The target was a baseplate J/gp47 family protein from Clostridium sp. JS66, possibly a single domain of it. The site comprised an exposed strand and neighbouring loops, and the binder was a 71-residue miniprotein.

Target sequence: MFLNDKTIRPLTDKVEVKAPLTVSYSINLTYYISNDNLGMIERIQNEVNTAIQDFILWQKSKIGRDINPSILISNIVSAGASRADVISPIFTSLADNQVASLNTTTINYGGTIYG

Starting binder: VNLDGLPPSPNYLIIISLKKDSISKKALKRSFKRAMRIAKELKRRYGAKQVNIIIESLKGEVKKFDVELLN

Folding the sequences together gives this model.
Amino acid sequence: MFLNDKTIRPLTDKVEVKAPLTVSYSINLTYYISNDNLGMIERIQNEVNTAIQDFILWQKSKIGRDINPSILISNIVSAGASRADVISPIFTSLADNQVASLNTTTINYGGTIYG
Amino acid sequence: VNLDGLPPSPNYLIIISLKKDSISKKALKRSFKRAMRIAKELKRRYGAKQVNIIIESLKGEVKKFDVELLN
Repeated sequence: MFLNDKTIRPLTDKVEVKAPLTVSYSINLTYYISNDNLGMIERIQNEVNTAIQDFILWQKSKIGRDINPSILISNIVSAGASRADVISPIFTSLADNQVASLNTTTINYGGTIYG
Repeated sequence: VNLDGLPPSPNYLIIISLKKDSISKKALKRSFKRAMRIAKELKRRYGAKQVNIIIESLKGEVKKFDVELLN
């Protein structure tokens, strides 16, 4: 008898699965190496290129990750550059349904500077 | 859940909207396990590398998880 009674069906949770929208950005920057590091210029240039690639991979690895040029600058300086001037990207807040996608890249070595 | 209409992507959103006013610990655990089964299927079908899991209640309580799908 109990199994044959009409029952109120429980509410079912709603499940949605979506691919995120892409937000395009480009990298355009110039970096400099200190005169104190003249013996390591090629090594530092290689490390800077790696740091920029790491930024690109990290930036696209998570939905909703803001595009933050300060992080890009930090990666470049940590790789051994003395200075990085970033024309693009500019800071861009991403929504929870957006992910960054790199368009073009221009990386200039500006030479050595004092400091 | 029908995954057949999704484009291939390295990232997906998985949103579970509960029919409760709040997110109990039991509901959270159940919902996360369901979301992880979906994430595994997205990895298998589409090569997904990362998912955002969003679990929300009727009154707007939200729990969010960022999950990397390795190997």

All structures and binding effects were predicted by computation, and none was measured. The binder's first strand paired with target Lys14, Glu16 and Lys18 through backbone hydrogen bonds. Its side chains met target Val15 and Val17 on one face, and Pro20, Ile63 and Asn97 on the other. Each step altered the template, meaning the best design so far, initially the starting binder. Replaced residues always belonged to the binder and their contact partners to the target.

The first step put threonine in place of Ser9, which grazed target Ala19 and Pro20, and histidine in place of Gln50, which hydrogen-bonded to the Ile63 backbone. Predicted binding was weaker, and the template stayed. Thr9 rested on Ala19, while His50 met Ser61 and lacked the hydrogen bond, a possible cost.

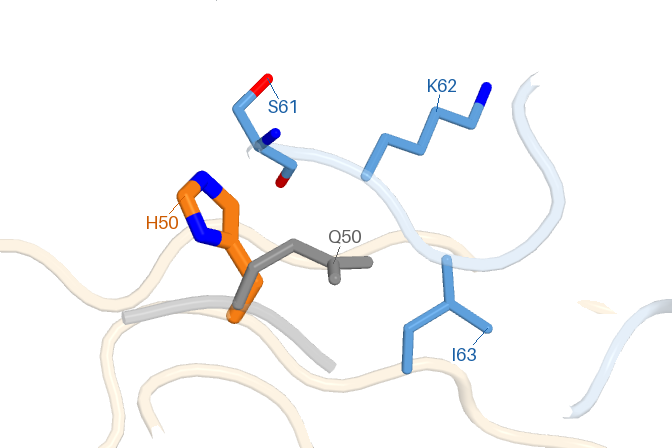
Histidine in place of Gln50 beside target Ser61, Lys62 and Ile63, with the old side chain gray, the new one orange and target residues blue. Only one of the repeated predictions is pictured each time, with dashes for its possible hydrogen bonds; the text follows the consensus of the predictions, so the two can differ.

Next came methionine in place of Ile14, which lay against target Val17, and isoleucine in place of Asp66, a salt-bridge partner of Lys62. The pair weakened predicted binding and was dropped. Met14 reached both Val15 and Val17, but the salt bridge disappeared and binder Leu13 left Ile63. Methionine may suit a strand less well than a β-branched residue.

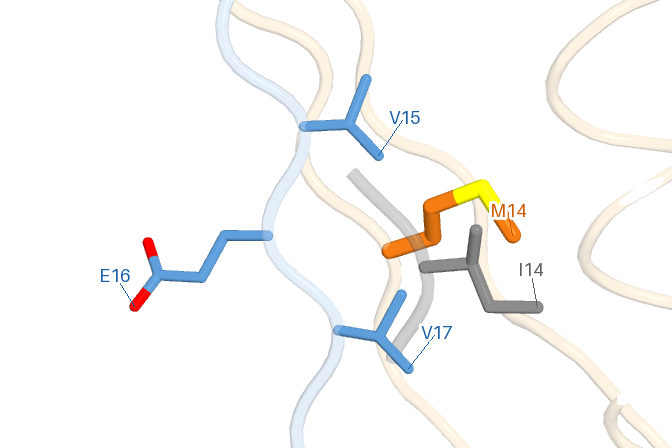
Methionine in place of Ile14 near target Val15, Glu16 and Val17.

Step three placed valine in place of Ile14, on target Val17, and glycine in place of Ile15, backbone-bonded to Glu16. Predicted binding was essentially unchanged, so the template stood. Both contacts survived, probably because valine kept the branched hydrophobic shape and strand pairing relies on main-chain atoms.

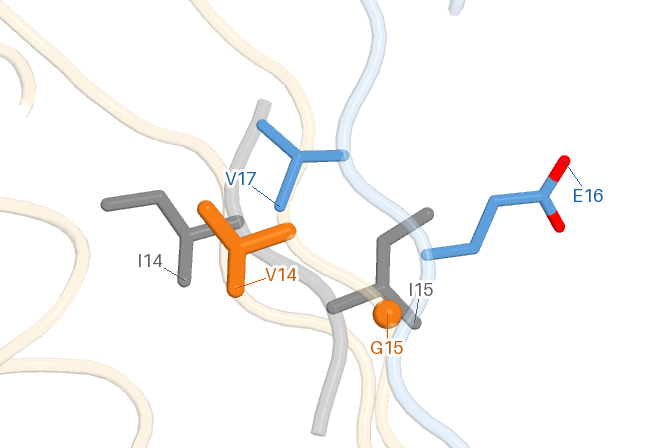
Valine in place of Ile14 and glycine in place of Ile15 beside target Glu16 and Val17.

Tyrosine in place of Asn11, which touched target Pro20 and Ile63, was combined with threonine in place of Arg34, which leaned on Val15. This design was predicted to bind more weakly and was set aside. Tyr11 kept Pro20 and bonded to the Lys60 backbone but lost Ile63, while Thr34 made no lasting contact. Reduced packing at either position could have been responsible.

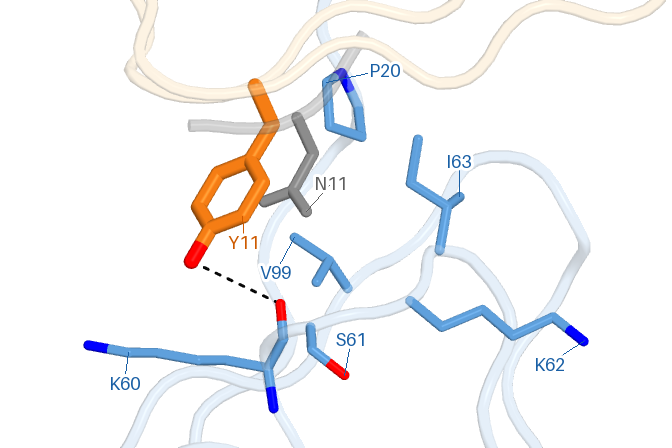
Tyrosine in place of Asn11 among target Pro20, Lys60 and Ile63.

Step five introduced isoleucine in place of Leu13, which contacted target Lys18, Ile63 and Asn97, and glycine in place of Ala35, a helix residue with no steady partner. Predicted binding was stronger, and this became the template. Ile13 kept the backbone bond to Lys18 and nestled against Pro20, Ile63 and Asn97, while binder Gln50 gained packing against Ile63. A better fit of the branched side chain was plausible, although Gly35, still without contacts, may have helped indirectly.

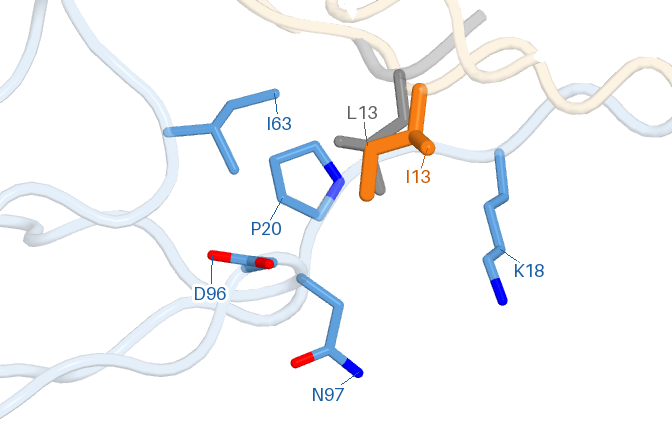
Isoleucine in place of Leu13 among target Lys18, Pro20, Ile63 and Asn97.

Alanine in place of Leu3, which covered target Val17, then accompanied glutamate in place of Arg30, salt-bridged to Asp13. Predicted binding held level, and neither was retained. Both contacts vanished, along with other packing on Val15 and Val17, while binder Asp4, Glu41 and Arg45 reached target Met1 or Phe2. These gains may have offset the losses.

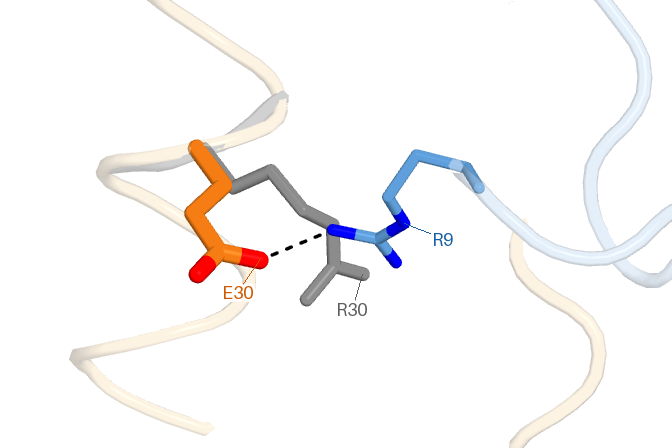
Glutamate in place of Arg30 near target Arg9, with the old binder overlaid on the new pose.

In step seven, tyrosine stood in place of Arg34, on target Val15, and phenylalanine in place of Asn52, on Ile63. Weaker predicted binding left the template as it was. Tyr34 kept Val15 and hydrogen-bonded to Arg9, but Phe52 traded Ile63 for Asp96, an acidic residue probably ill suited to a nonpolar ring.

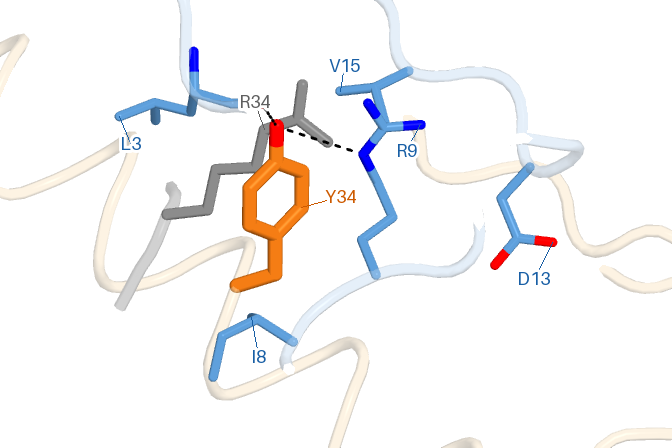
Tyrosine in place of Arg34 near target Arg9, Asp13 and Val15.

Step eight used phenylalanine in place of Ile14, against target Val17, and asparagine in place of Asp66, against Lys62. Predicted binding weakened, and both were discarded. Asn66 still touched Lys62, whereas Phe14 switched to Val15. Together with the methionine and valine variants, this suggested that position 14 preferred a compact, branched side chain.

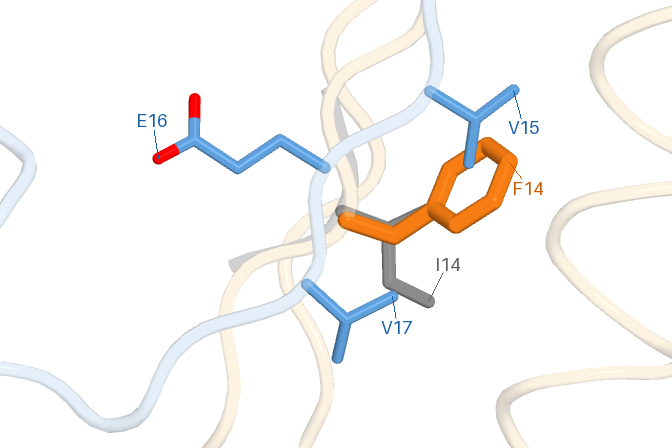
Phenylalanine in place of Ile14 beside target Val15 and Val17.

Histidine was then put in place of Ile13, which sat among target Pro20, Ile63 and Asn97, and asparagine in place of Arg34, on Val15. Predicted binding was far weaker, and the template stayed. No reliable bound arrangement emerged, so contacts could not explain the result, though a polar ring may have fitted the partly hydrophobic pocket poorly.

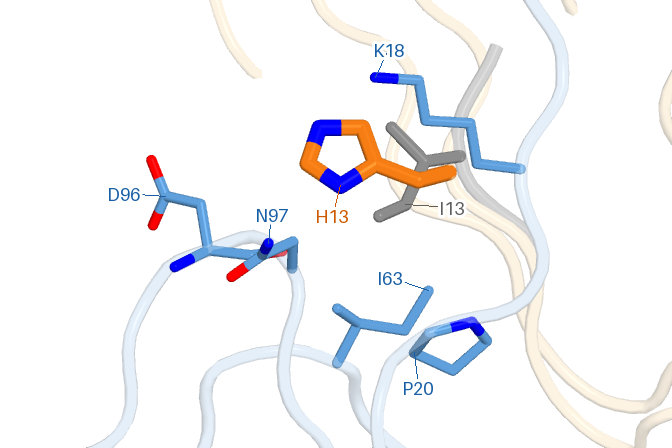
Histidine in place of Ile13, shown with target Pro20, Ile63 and Asn97.

Step ten brought aspartate in place of Asn52, touching target Ile63, and serine in place of Asp66, touching Lys62. The result was stronger predicted binding and a new template. Asp52 stayed on Ile63, and Ser66 only brushed Lys62. The contacts did not account for the gain, particularly as binder Arg34 now lay near the like-charged target Arg9.

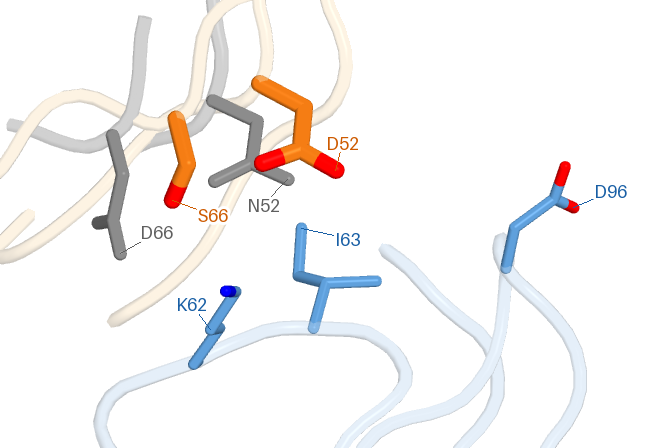
Aspartate in place of Asn52 and serine in place of Asp66 near target Lys62, Ile63 and Asp96.

Aspartate in place of Ser17, backbone-paired with target Lys14, was tried alongside asparagine in place of Lys19, which rested on Thr12. Predicted binding hardly moved, and the template was kept. Asp17 preserved the pairing, Asn19 added hydrogen bonds at Leu11 and Asp13, and binder Asp21 formed a salt bridge with target Arg9. Such exposed polar contacts may have done little more than replace bonds to water.

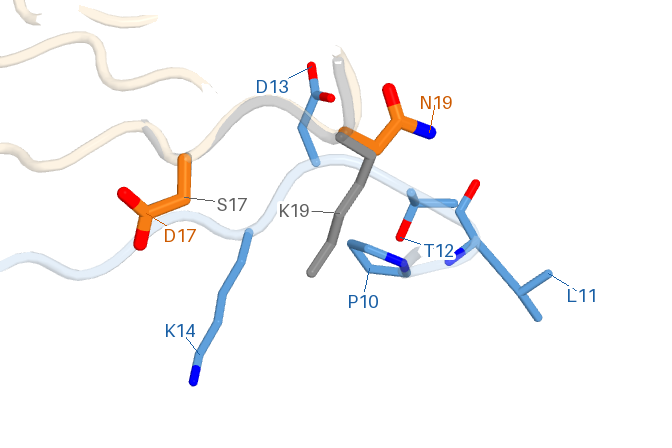
Aspartate in place of Ser17 and asparagine in place of Lys19 along target Pro10 to Lys14, with the old binder overlaid on the new pose.

Step twelve set histidine in place of Ser31, which skimmed target Asp13, and valine in place of Ile38, which skimmed Val15 and Val17. Predicted binding was about the same, and neither was adopted. His31 and Val38 remained at the margins of Asp13 and Val17, respectively, so these helix positions probably contributed little directly.

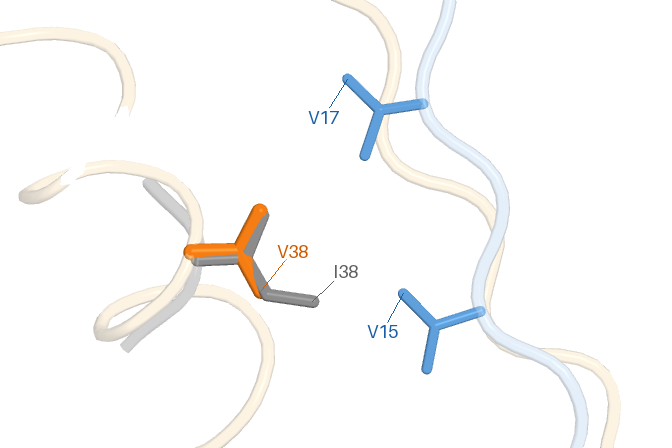
Valine in place of Ile38 near target Val15 and Val17.

Phenylalanine in place of Leu6, which spanned target Val17 and Lys18, came with glutamine in place of Arg30, by then only grazing Asp13. The template was retained, as predicted binding was weaker. Gln30 had no steady partner, Phe6 touched only Val17, and binder Ile14 lost that valine. The ring may have disturbed the hydrophobic cluster around it.

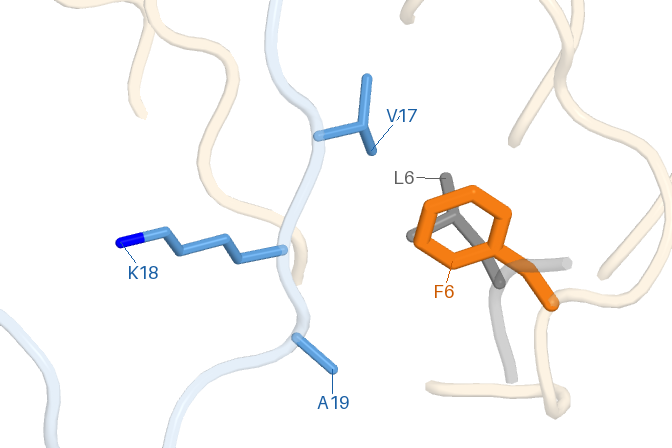
Phenylalanine in place of Leu6 beside target Val17, Lys18 and Ala19.

Step fourteen paired phenylalanine in place of Ile13, then against target Lys18, Pro20 and Asn97, with threonine in place of Leu18, at the fringe of Asp13. Predicted binding became much weaker, and the pair was dropped. Phe13 kept those partners and added Ile63, and Thr18 met Asp13. Contacts alone did not explain the decline, but the ring may have crowded the pocket.

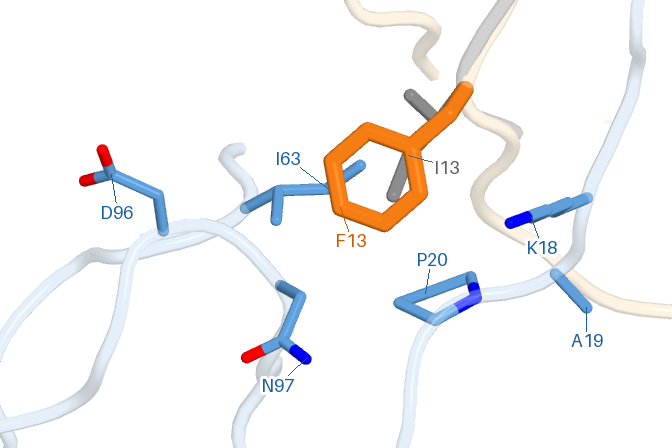
Phenylalanine in place of Ile13 among target Lys18, Pro20, Ile63 and Asn97.

Threonine in place of Ser9, which grazed target Ala19 and Pro20, was next joined by aspartate in place of Pro10, which had no steady partner. Predicted binding strengthened, and both entered the template. Thr9 brushed Ala19, Asp10 approached Lys60, and binder Pro7 settled on Ala19. Charge attraction or a reshaped loop could have helped. Thr9 had also been in the first step's weaker design, so its own effect remained unclear.

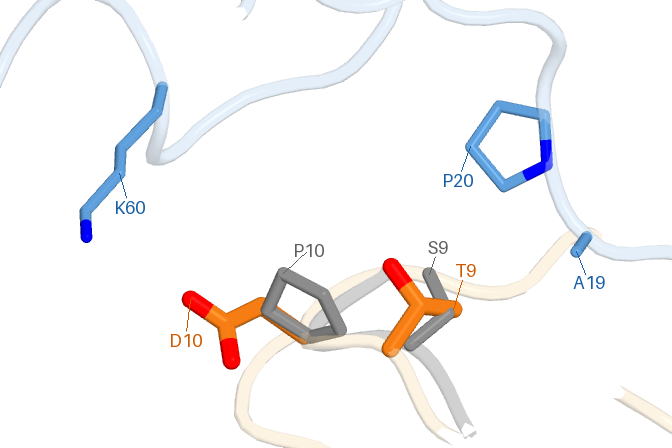
Threonine in place of Ser9 and aspartate in place of Pro10 near target Ala19, Pro20 and Lys60.

Step sixteen put glutamine in place of Asn11, which touched target Pro20 and Ile63 and bonded to the Lys60 backbone, and glutamate in place of Gln50, on Ile63. Far weaker predicted binding left the template unchanged. Gln11 reproduced the asparagine's contacts, whereas Glu50 shifted to Ser61, as histidine had. Leaving Ile63 was a possible cause, though strain from the longer Gln11 could not be excluded.

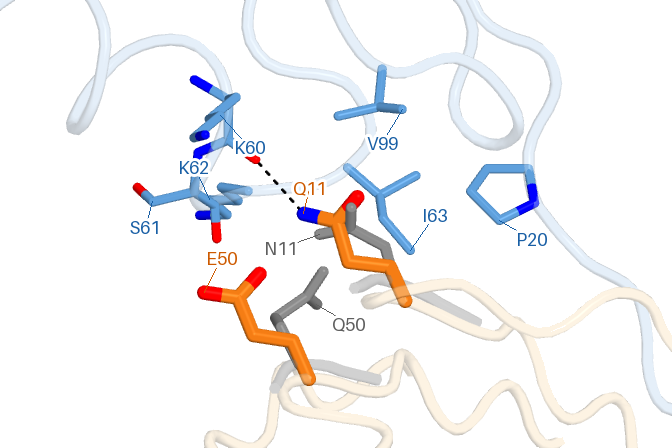
Glutamine in place of Asn11 and glutamate in place of Gln50 around target Pro20, Lys60, Ser61 and Ile63.

Glutamate in place of Ile13, among target Pro20, Ile63 and Asn97, was then combined with leucine in place of Gln50, on Ile63. This variant was predicted to bind much more weakly and was discarded. Glu13 kept its backbone bond and Ile63 but lost Pro20 and Asn97, and Leu50 also moved to Ser61. Partly burying a charge at position 13 was probably costly.

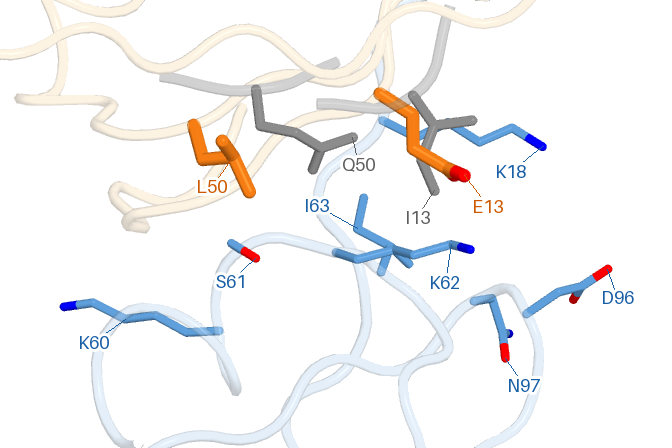
Glutamate in place of Ile13 and leucine in place of Gln50 near target Lys18, Ser61, Ile63 and Asn97.

Step eighteen had phenylalanine in place of Asn11, contacting target Pro20, Lys60 and Ile63, and tyrosine in place of Asp52, on Ile63. Predicted binding was again far weaker, and the template stood. Phe11 spread over Pro20, Lys60, Ser61 and Val99 but made no hydrogen bond. Tyr52 held Ile63, while Phe11 and binder Gln50 lost it, suggesting that the rings disrupted the packing there.

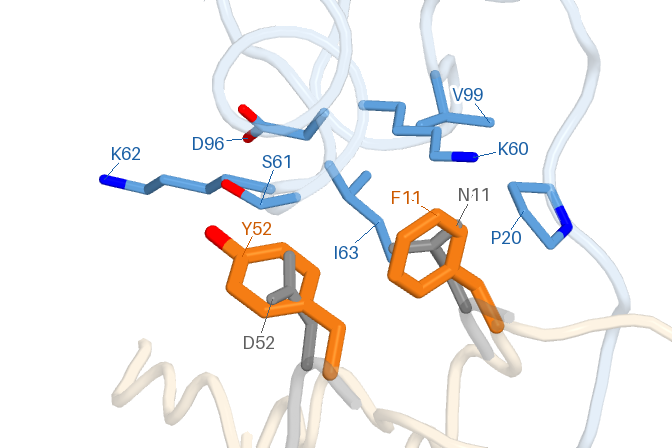
Phenylalanine in place of Asn11 and tyrosine in place of Asp52 around target Pro20, Lys60, Ile63 and Val99.

Phenylalanine in place of Ile13, against target Pro20, Ile63 and Asn97, was also tried with lysine in place of Arg30, which skimmed Arg9 and Asp13. Predicted binding weakened sharply, and neither was kept. Phe13 added packing on Lys18, but binder Gln50 lost Ile63 and Lys30 had no steady partner. A second large decline with Phe13, under a different accompanying replacement, pointed to the ring as a poor fit.

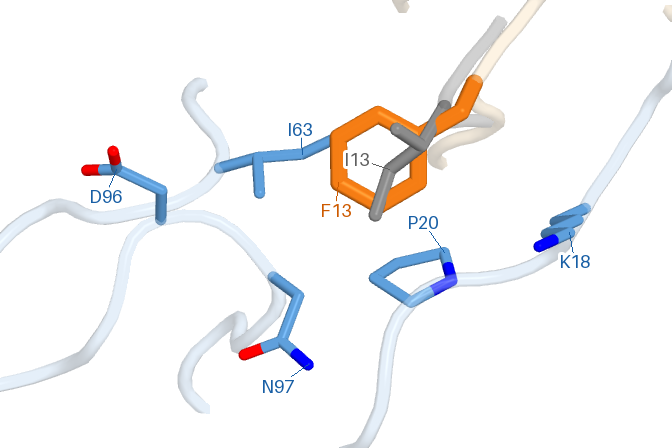
Phenylalanine in place of Ile13 beside target Lys18, Pro20, Ile63 and Asn97.

The best design came from step fifteen and carried Thr9, Asp10, Ile13, Gly35, Asp52 and Ser66. Its interface was modelled with confidence, and its predicted binding was far stronger than that of the starting binder.

Final binder: VNLDGLPPTDNYIIIISLKKDSISKKALKRSFKRGMRIAKELKRRYGAKQVDIIIESLKGEVKKFSVELLN

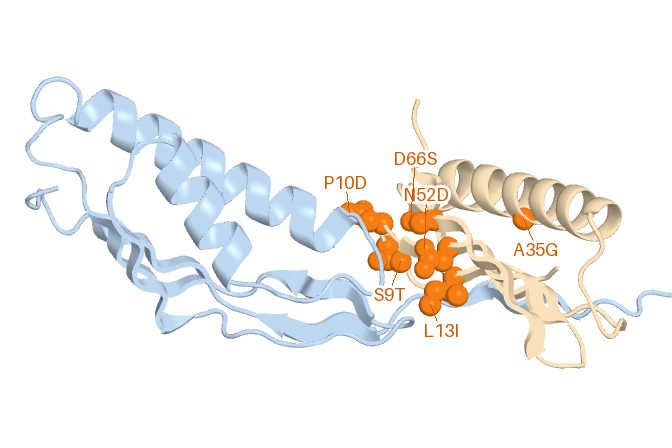
The final complex, with the target pale blue, the binder pale orange and the side chains that differ from the start as orange spheres.

The predictions favored a binder strand paired through residues 13, 15 and 17 with target Lys18, Glu16 and Lys14. On one face, target Val15 and Val17 were covered by aliphatic binder residues, including Leu6, Ile16 and isoleucine or valine at 14, with Arg34 alongside. On the other, the region around target Pro20 and Ile63 favored binder Ile13, surrounded by polar Asn11, Gln50 and a small residue such as Asp52. An acidic residue at 10 and serine at 66 accompanied gains, while the salt bridges to target Asp13 and Lys62 appeared dispensable.

Because replacements came in pairs, these preferences remained inferences. The predictions argued against aromatic rings at binder positions 6, 11, 13, 14 and 52, glutamate at 13, and replacing Gln50, even where a new side chain touched more of the target.